Q: The target is a DUF4097 family beta strand repeat protein from Nocardioidaceae bacterium, and the binder is a 93-residue minibinder. Before any residue is named, here are both sequences.
Target: MHEFDTPGPVRLRIKAQSGDIDVMAVDASTTSVDVQPGAGDAARELAEQTTVEQRGDDIVVLVPRRSGSFFRRMPSLDISVRVPIDSSIDAELNAGDLVSSGSLAAVRVKTGSGDIRLDTVTESTDVATGSGDVSVRDSRGSTRLSTGSGDIGLQSAGGRAALSTGSGDVRVRAAAGSVDIKTGSGDVQVDDAYAGVSIKSGSGDQQVGRAVRGRVDCQTASGDVHVGIAEGTAAWLDVHSLTGTVSSQLGETGPPSEGEETVEVRANTVNGDITVVRA
Starting binder: SRRRELIQKIINTLKRIRDLLKKRPNDPKIKFNFFVAAEMYLLELEFFDPDLHEKMKKFKEEVEEIYKDPNPDIDKVIEKISKFIELLEKEIQ

Computed backbone of the complex, before any changes:
């Protein structure tokens, strides 16, 4: 257990080859770091060799690198951190999960394998994993989430968001800012969109539940596209399917009234159906 | 395998586009859908098969070059599509 006097937010910097990390943003003027070994002497030795120190406003946790791939087993560490509210994280892992709770200002996480789960991030979120799921509850600033293999979930995006996965599903529940989503293979769902949405996929279905404002651009080679348009919103449609059907519930609405919200929908699929509805 | 399934999807789509080009060689919707398919499958291949991604990118560029002519030679487009289908079929043998 390491404790530091930190009357204001800190920048938590973690570099580890392996380990599971739990970060709690709490209403306190102290920072604590607890490094617990998993089973075995190798994990105990790694925990003992881990340095934890304060360098100004930075709290630095360095787990030394170990070489070797015998049975591909790495010693495991459990790293529990409590930081002041609105602290930031900069973490690099080769393997392991990272979970945070409470309000953080900026979060940058990069891991080779492992799941990343974040709660509230007020300024910026930048998460990349090679293999594993990424989920963020409330990203109020800019958002960039990527995984090679795994799902991406984002409940609330306050600013611009860019989400990318090679293989896996992407879900955004509410987007106040523009959203750019790319997946090689997987389904995409955006529930409520209040700004522009761009979705591109090779394979998989795309759904925008309710578009209120801005441009919706949905493109896939194989998959169905479903776009809901908010009631009372004027819509301009440019939708095409090569082999499937295009179905629109929208009647002709005439020119927008003064102050009426407008949505432009561009949707293309080569193999699949396109459905546009009032939502 | 996921790679085999992807390659088969690309083959089927290209065969369909080729058949439509033979029936309606000057239909701009067929040209448009060819490039949508090419761009979206390139996105998928980027994650799964970088070597095939590069080959498909070159194939797409060759077809783009033919369509730069105001009177494009559609028989050449069909020939390029057929050759790329053959390449893909070898990949899943």
How does the starting design sit on the target?

A: Structures and outcomes here are all computed; nothing was measured in the laboratory. In the model, the binder's first two helices lie across a row of target strands and loops, and its third helix makes no listed contact. At one end, Leu20 and Asn33 of the binder meet the target's Leu242, while Phe32 meets Asn268 and Val36 meets Val270. In the middle, Met40, Tyr41 and Leu43 cover Lys200, Ser201 and their neighbours. Towards the other end, Glu44 hydrogen-bonds to Ser203, and Phe47 and Phe48 lie over glycines and serines. The target surface here is mostly small and polar, with a greasy patch at Leu242 and Val270.

Q: The first step combines M40W/L43R/F47E, all on helix 2. What do the old residues touch, and what happens?

A: Met40 lies over Lys200, Ser201, Gln219, Thr220 and Ala221 of the target, Leu43 over Thr183, Lys200 and Ser201, and Phe47 over Thr165, Gly166 and Gly184. The triple edit ranks far lower than the starting design, which remains the best design so far. The model finds no reliable placement for the variant, so there are no new contacts to read. One plausible factor is the new positive charge of Arg43 near the target's Lys200, but the three edits can't be separated.

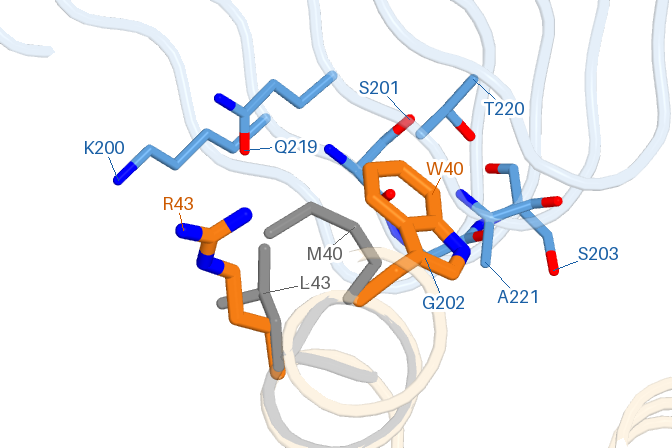
Close-up of M40W and L43R, laid onto the earlier design's pose, with the old side chains gray, the new ones orange and target residues Lys200, Ser201, Gly202, Ser203, Gln219, Thr220 and Ala221 blue. Only one of the repeated predictions is pictured each time, with dashes for its possible hydrogen bonds; the text counts only contacts that most of the models share.

Q: Next is L20E, a single edit on helix 1. What is Leu20 doing there?

A: It rests against the target's Leu242, one greasy side chain on another. With glutamate there, the design is predicted to bind worse, and the starting design is kept. No dependable pose emerges for the variant. The likely reason is that a charged side chain is a poor partner for leucine.

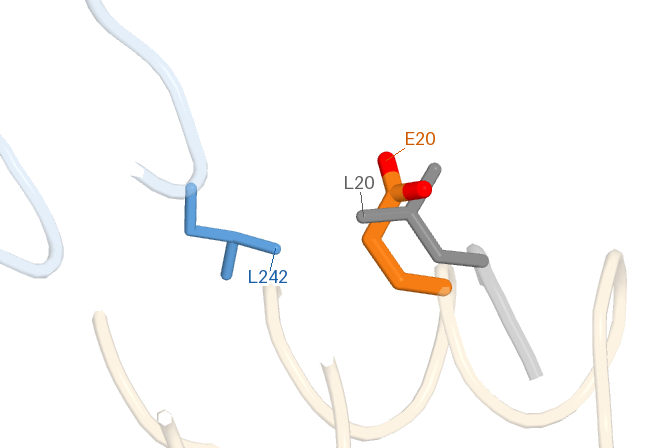
Close-up of L20E, with target residue Leu242 drawn.

Q: What about E44K, on helix 2?

A: Glu44 sits among the target's Gly184, Ser185 and Gly202, and its side chain hydrogen-bonds to Ser203, including that residue's backbone. The lysine variant scores far below the best design so far, so Glu44 stays. Again the model can't place the binder with confidence. Reversing the charge at a spot where glutamate is well bonded probably hurts.

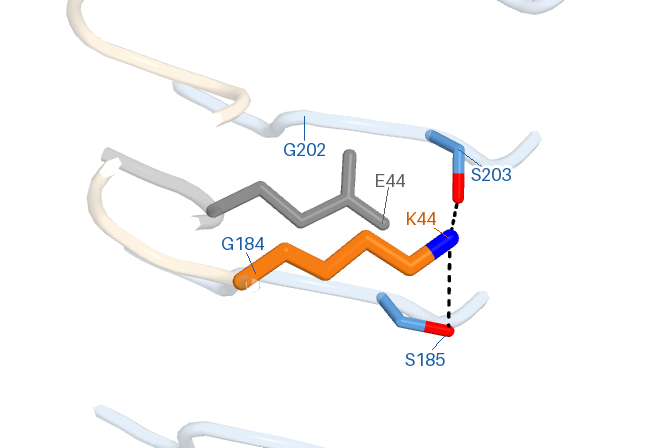
Close-up of E44K, with target residues Gly184, Ser185, Gly202 and Ser203 drawn.

Q: The following step is T13L, back on helix 1. What does the threonine contribute?

A: A hydrogen bond to the target's Asn271. The leucine version ranks lower, and it isn't carried forward. Leu13 now leans on Val270 instead, and the whole pose shifts: Asn33 also reaches Val270, while Lys9 loses its hydrogen bond to Ser203. It seems that the added greasy contact doesn't repay the lost polar ones.

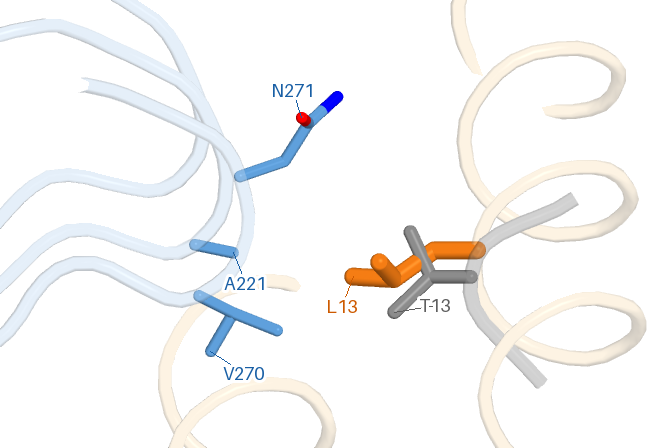
Close-up of T13L, with target residues Ala221, Val270 and Asn271 drawn.

Q: F32R swaps an aromatic residue on helix 2 for a charged one. What does Phe32 touch, and how does arginine do?

A: Phe32 lies against the target's Asn268. With arginine, the design is predicted to bind far better, and it becomes the best design so far. Arg32 forms a salt bridge with Asp238 and a hydrogen bond to Asn268, although it also comes near the like-charged Arg266. Asn33 gains a hydrogen bond to Asn268, and Phe48 loses its contact with Ser167. A positive, polar side chain plausibly suits Asp238 and Asn268 better than a phenyl ring does.

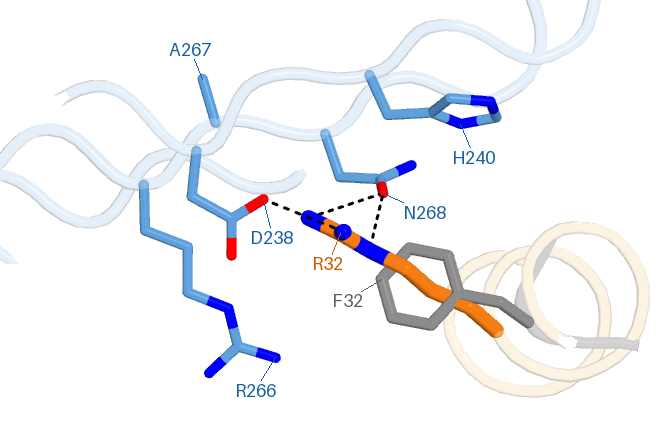
Close-up of F32R, with target residues Asp238, His240, Arg266, Ala267 and Asn268 drawn.

Q: With Arg32 in place, the next edit is its neighbour, N33H. What is at stake?

A: Asn33 hydrogen-bonds to the target's His240 and Asn268 and rests on Leu242. The histidine variant scores above the best design so far and replaces it. His33 hydrogen-bonds to the backbone of His240 and Thr269, and lies over His240, Ser241, Leu242 and Val270. In exchange, Arg32 gives up its salt bridge with Asp238 and its bond to Asn268. Histidine's larger, aromatic yet polar side chain may serve this mixed patch better than asparagine.

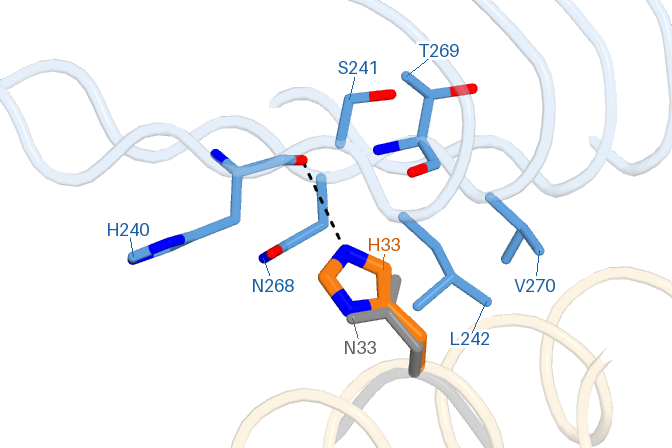
Close-up of N33H, with target residues His240, Ser241, Leu242, Asn268, Thr269 and Val270 drawn.

Q: Then comes R32Y/E44V/F47Y, spread along helix 2. What do those three positions hold at this point?

A: Arg32 now lies on the target's His240. Glu44 keeps its hydrogen bonds to Ser203 and its contacts with Gly184 and Gly202, and Phe47 covers Thr165, Gly166 and Gly184. The combination ranks far lower, so none of it is kept. The variant has no trustworthy pose. Valine can't replace glutamate's hydrogen bonds, which may matter here, but the step doesn't show how much each edit costs.

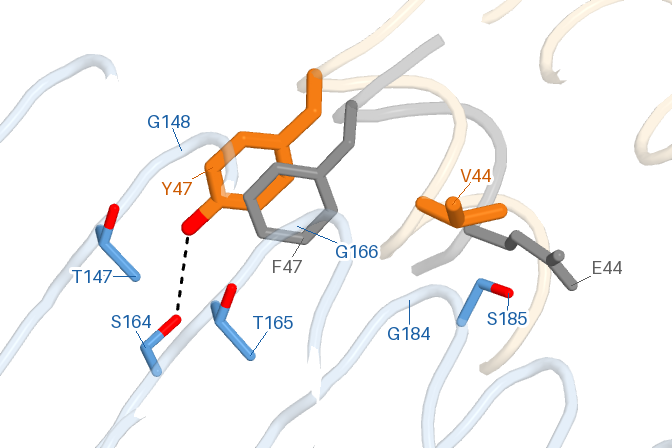
Close-up of F47Y and E44V, with target residues Thr147, Gly148, Ser164, Thr165, Gly166, Gly184 and Ser185 drawn.

Q: R2K/H33L/M40L mixes one edit on helix 1 with two on helix 2. What are the old contacts?

A: Arg2 only grazes the target's Ser167. His33 has its two backbone hydrogen bonds and its contacts around Leu242, and Met40 covers the stretch from Lys200 to Ala221. This variant is predicted to bind far worse, and the best design so far stands. Leu40 touches the same residues as Met40 did, Lys2 touches nothing steadily, and Leu33 meets only Leu242 and Asn268. Arg32 regains its salt bridge with Asp238 and Glu39 gains one with Lys200, while Val36 loses Val270 and Leu43 loses Ser201. The loss of histidine's polar contacts is a possible cause, though no single edit can be blamed.

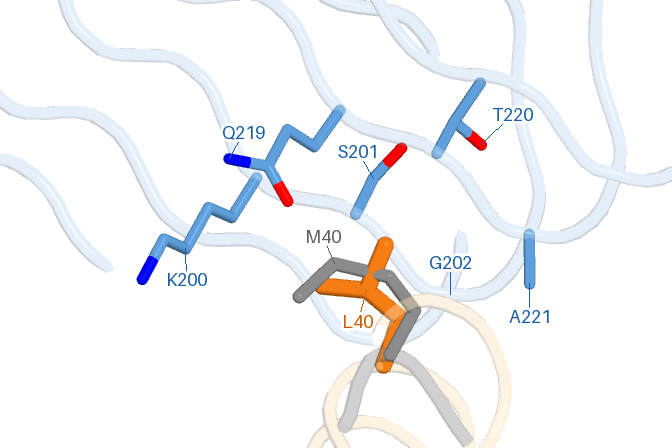
Close-up of M40L, with target residues Lys200, Ser201, Gly202, Gln219, Thr220 and Ala221 drawn.

Q: F47N tests position 47 alone. Does Phe47 earn its place?

A: Phe47 lies over the target's Thr165, Gly166 and Gly184. With asparagine the design scores level with the best design so far, which is left unchanged. Asn47 makes only a slight contact with Gly166. Since so much contact disappears at no predicted cost, the ring probably adds little against these small residues.

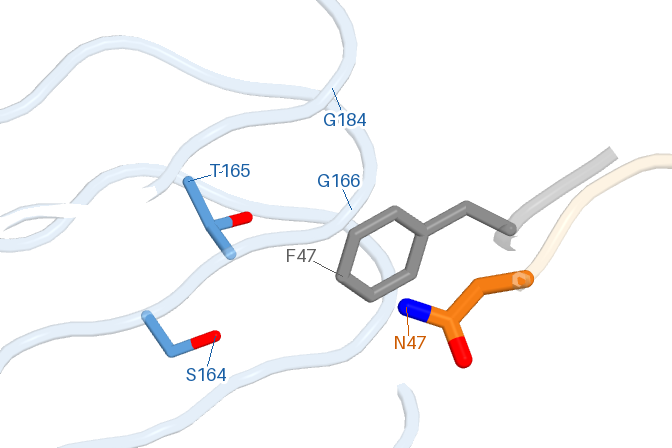
Close-up of F47N, with target residues Ser164, Thr165, Gly166 and Gly184 drawn.

Q: E44Y puts an aromatic ring where the glutamate sits. How does that compare?

A: Glu44 is still hydrogen-bonded to the target's Ser203 and close to Gly184 and Gly202. The tyrosine variant ranks far below the best design so far and is dropped. Tyr44 touches Gly184 and Ser185 but has no hydrogen bond to Ser203. Phe48 picks up Gly166 and Ser167, and Phe47 loses Gly184. A bulky, uncharged ring seems a poor substitute for a small acid among serines and glycines.

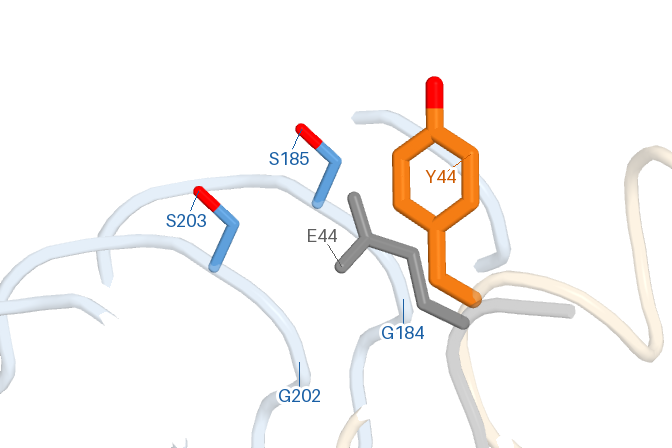
Close-up of E44Y, with target residues Gly184, Ser185, Gly202 and Ser203 drawn.

Q: Y67F is on helix 3. Does Tyr67 meet the target at all?

A: It has no steady contact with it, and neither does Phe67. The two versions rank about equally, so the best design so far keeps its tyrosine. Losing one hydroxyl group away from the interface would be expected to change little.

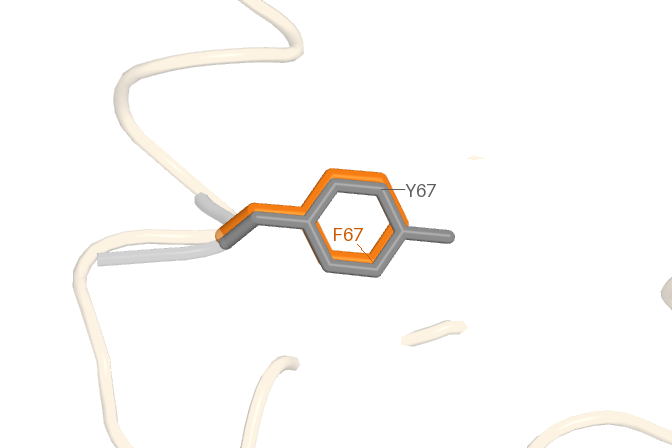
Close-up of Y67F, with no target residue close enough to be drawn.

Q: R16K/K29E pairs an edit on helix 1 with one on helix 2. What do the old residues do?

A: Arg16 rests on the target's Thr243, and Lys29 has no steady contact. Together the edits rank higher, and the pair is carried forward as the best design so far. Lys16 hydrogen-bonds to Asn271, and Glu29 both hydrogen-bonds to His240 and lies against it. An acidic side chain may suit His240 better than lysine does, but the gain can't be divided between the two edits.

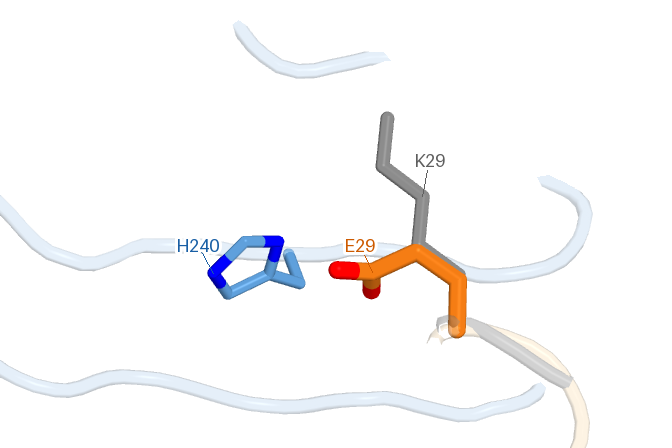
Close-up of K29E, with target residue His240 drawn.

Q: L43E/E44Q/F47L returns to the middle of helix 2. What is there now?

A: Leu43 covers the target's Lys182, Thr183, Lys200 and Ser201. Glu44 hydrogen-bonds to Ser203, and Phe47 lies over Thr165, Gly166 and Gly184. The triple edit is predicted to bind far worse, and all three old residues remain. No firm pose is found. Glutamine keeps polarity but loses glutamate's charge, which might contribute; the step can't isolate it.

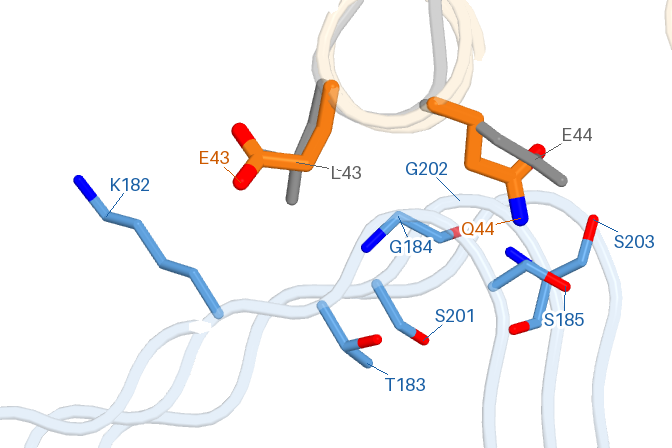
Close-up of L43E and E44Q, laid onto the earlier design's pose, with target residues Lys182, Thr183, Gly184, Ser185, Ser201, Gly202 and Ser203 drawn.

Q: D19E/L42M/H53M touches all three helices. Are any of these at the interface?

A: None has a steady contact with the target, before or after. Even so, the variant scores above the best design so far and takes its place. The contacts don't explain this: Lys16 loses its hydrogen bond to Asn271, and Leu43 loses Lys182 and Thr183. Nor is it clear which edit helps.

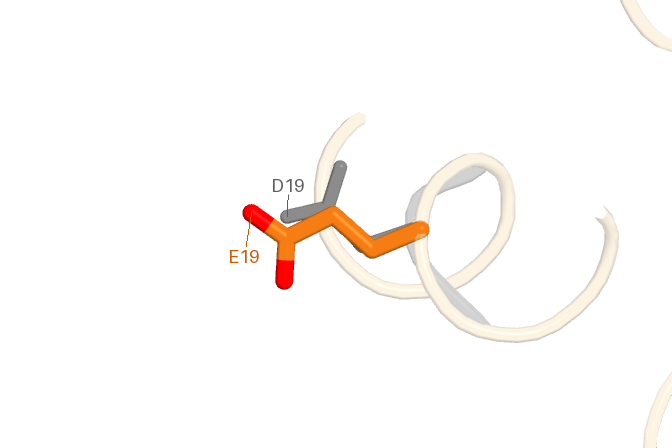
Close-up of D19E, with no target residue close enough to be drawn.

Q: Next, R2H/V36Y/E44Y. What do these residues hold?

A: Arg2 hydrogen-bonds to the target's Ser167, Val36 sits on Asn268 and Val270, and Glu44 has its usual bonds to Ser203. The combination ranks far lower and is set aside. His2 just reaches Ser185, Tyr36 meets Gln219 and Asn268 but not Val270, and Tyr44 keeps only Gly184. Arg32 gains a bond to Asn268 and Leu43 regains Lys182, while His33 loses Ser241 and Met40 loses Ala221. The lost bonds to Ser203 probably matter, since E44Y alone also fares far worse, but the other two edits remain unresolved.

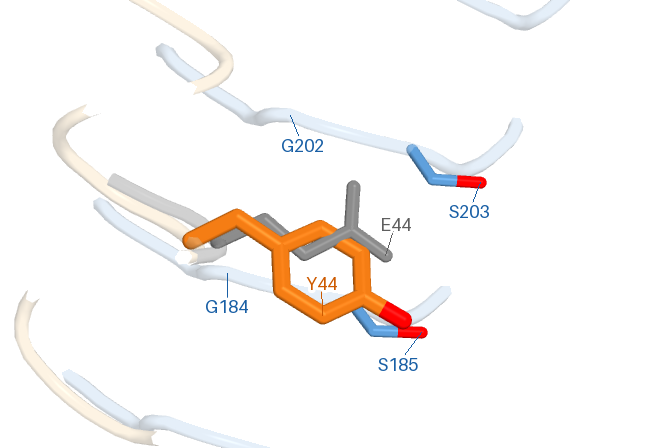
Close-up of E44Y, with target residues Gly184, Ser185, Gly202 and Ser203 drawn.

Q: E44K appears again, now on the improved background. Is lysine any better placed there?

A: The glutamate it replaces still bonds to the target's Ser203 and touches Gly184, Ser185 and Gly202. Lysine again scores far below the best design so far, which is retained. This time there is a pose: Lys44 hydrogen-bonds to Ser185 and Ser203 and touches Gly184 and Gly202. Yet Arg2 loses its bond to Ser167, and Lys9 its bond to Ser203. Hydrogen bonding alone therefore seems not to be enough, and the negative charge may matter.

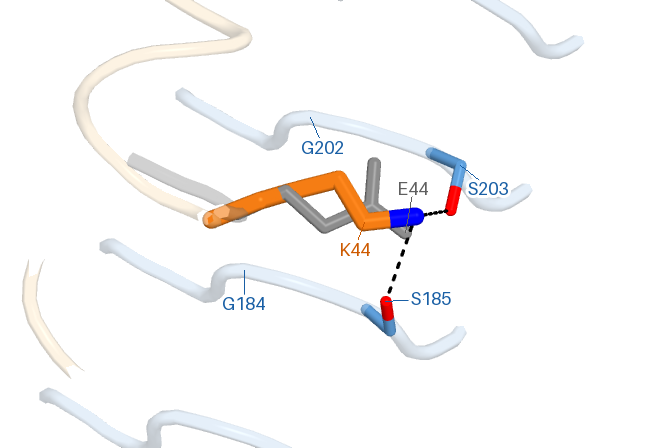
Close-up of E44K, with target residues Gly184, Ser185, Gly202 and Ser203 drawn.

Q: Which design is the best overall, then?

A: The one carrying F32R, N33H, R16K/K29E and D19E/L42M/H53M. It is predicted to bind far better than the starting design.
Final binder: SRRRELIQKIINTLKKIRELLKKRPNDPEIKRHFFVAAEMYMLELEFFDPDLMEKMKKFKEEVEEIYKDPNPDIDKVIEKISKFIELLEKEIQ

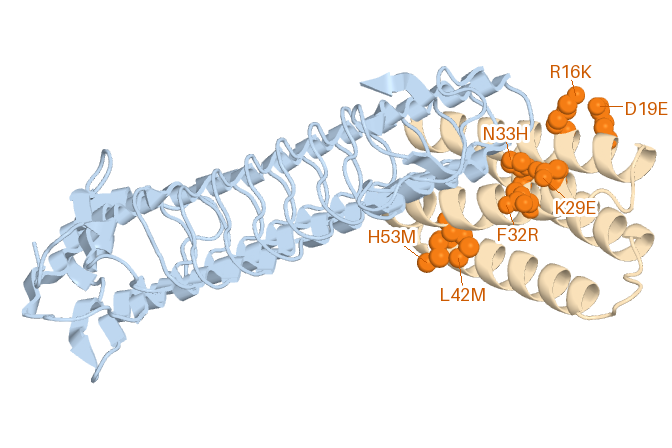
The whole final complex, with the target pale blue, the binder pale orange and the side chains that differ from the start shown as orange spheres.

Q: What does this target want from a binder?

A: The predictions favor matching each side chain to a surface that changes along its length. Position 44 gives the clearest lesson: keep glutamate beside Ser203, because lysine and tyrosine each fare far worse alone, and valine and glutamine do so in combinations. At position 20, a greasy leucine suits Leu242, and a charge there is best avoided. At position 13, threonine is favored over leucine near Asn271.

Around His240 and Asn268, polar side chains do well. Arginine at 32 is strongly preferred to phenylalanine, and histidine at 33 to asparagine. Glutamate at 29 looks helpful beside His240, but it was only tried together with R16K.

Met40, Leu43 and Val36 cover much of the surface and are reasonable to keep, though their replacements came only in groups, so their separate worth is unknown. Position 47 is more forgiving, since asparagine does as well as phenylalanine. Finally, residues away from the target aren't always neutral: Y67F changes little, yet D19E/L42M/H53M brings a predicted gain that the contacts leave unexplained.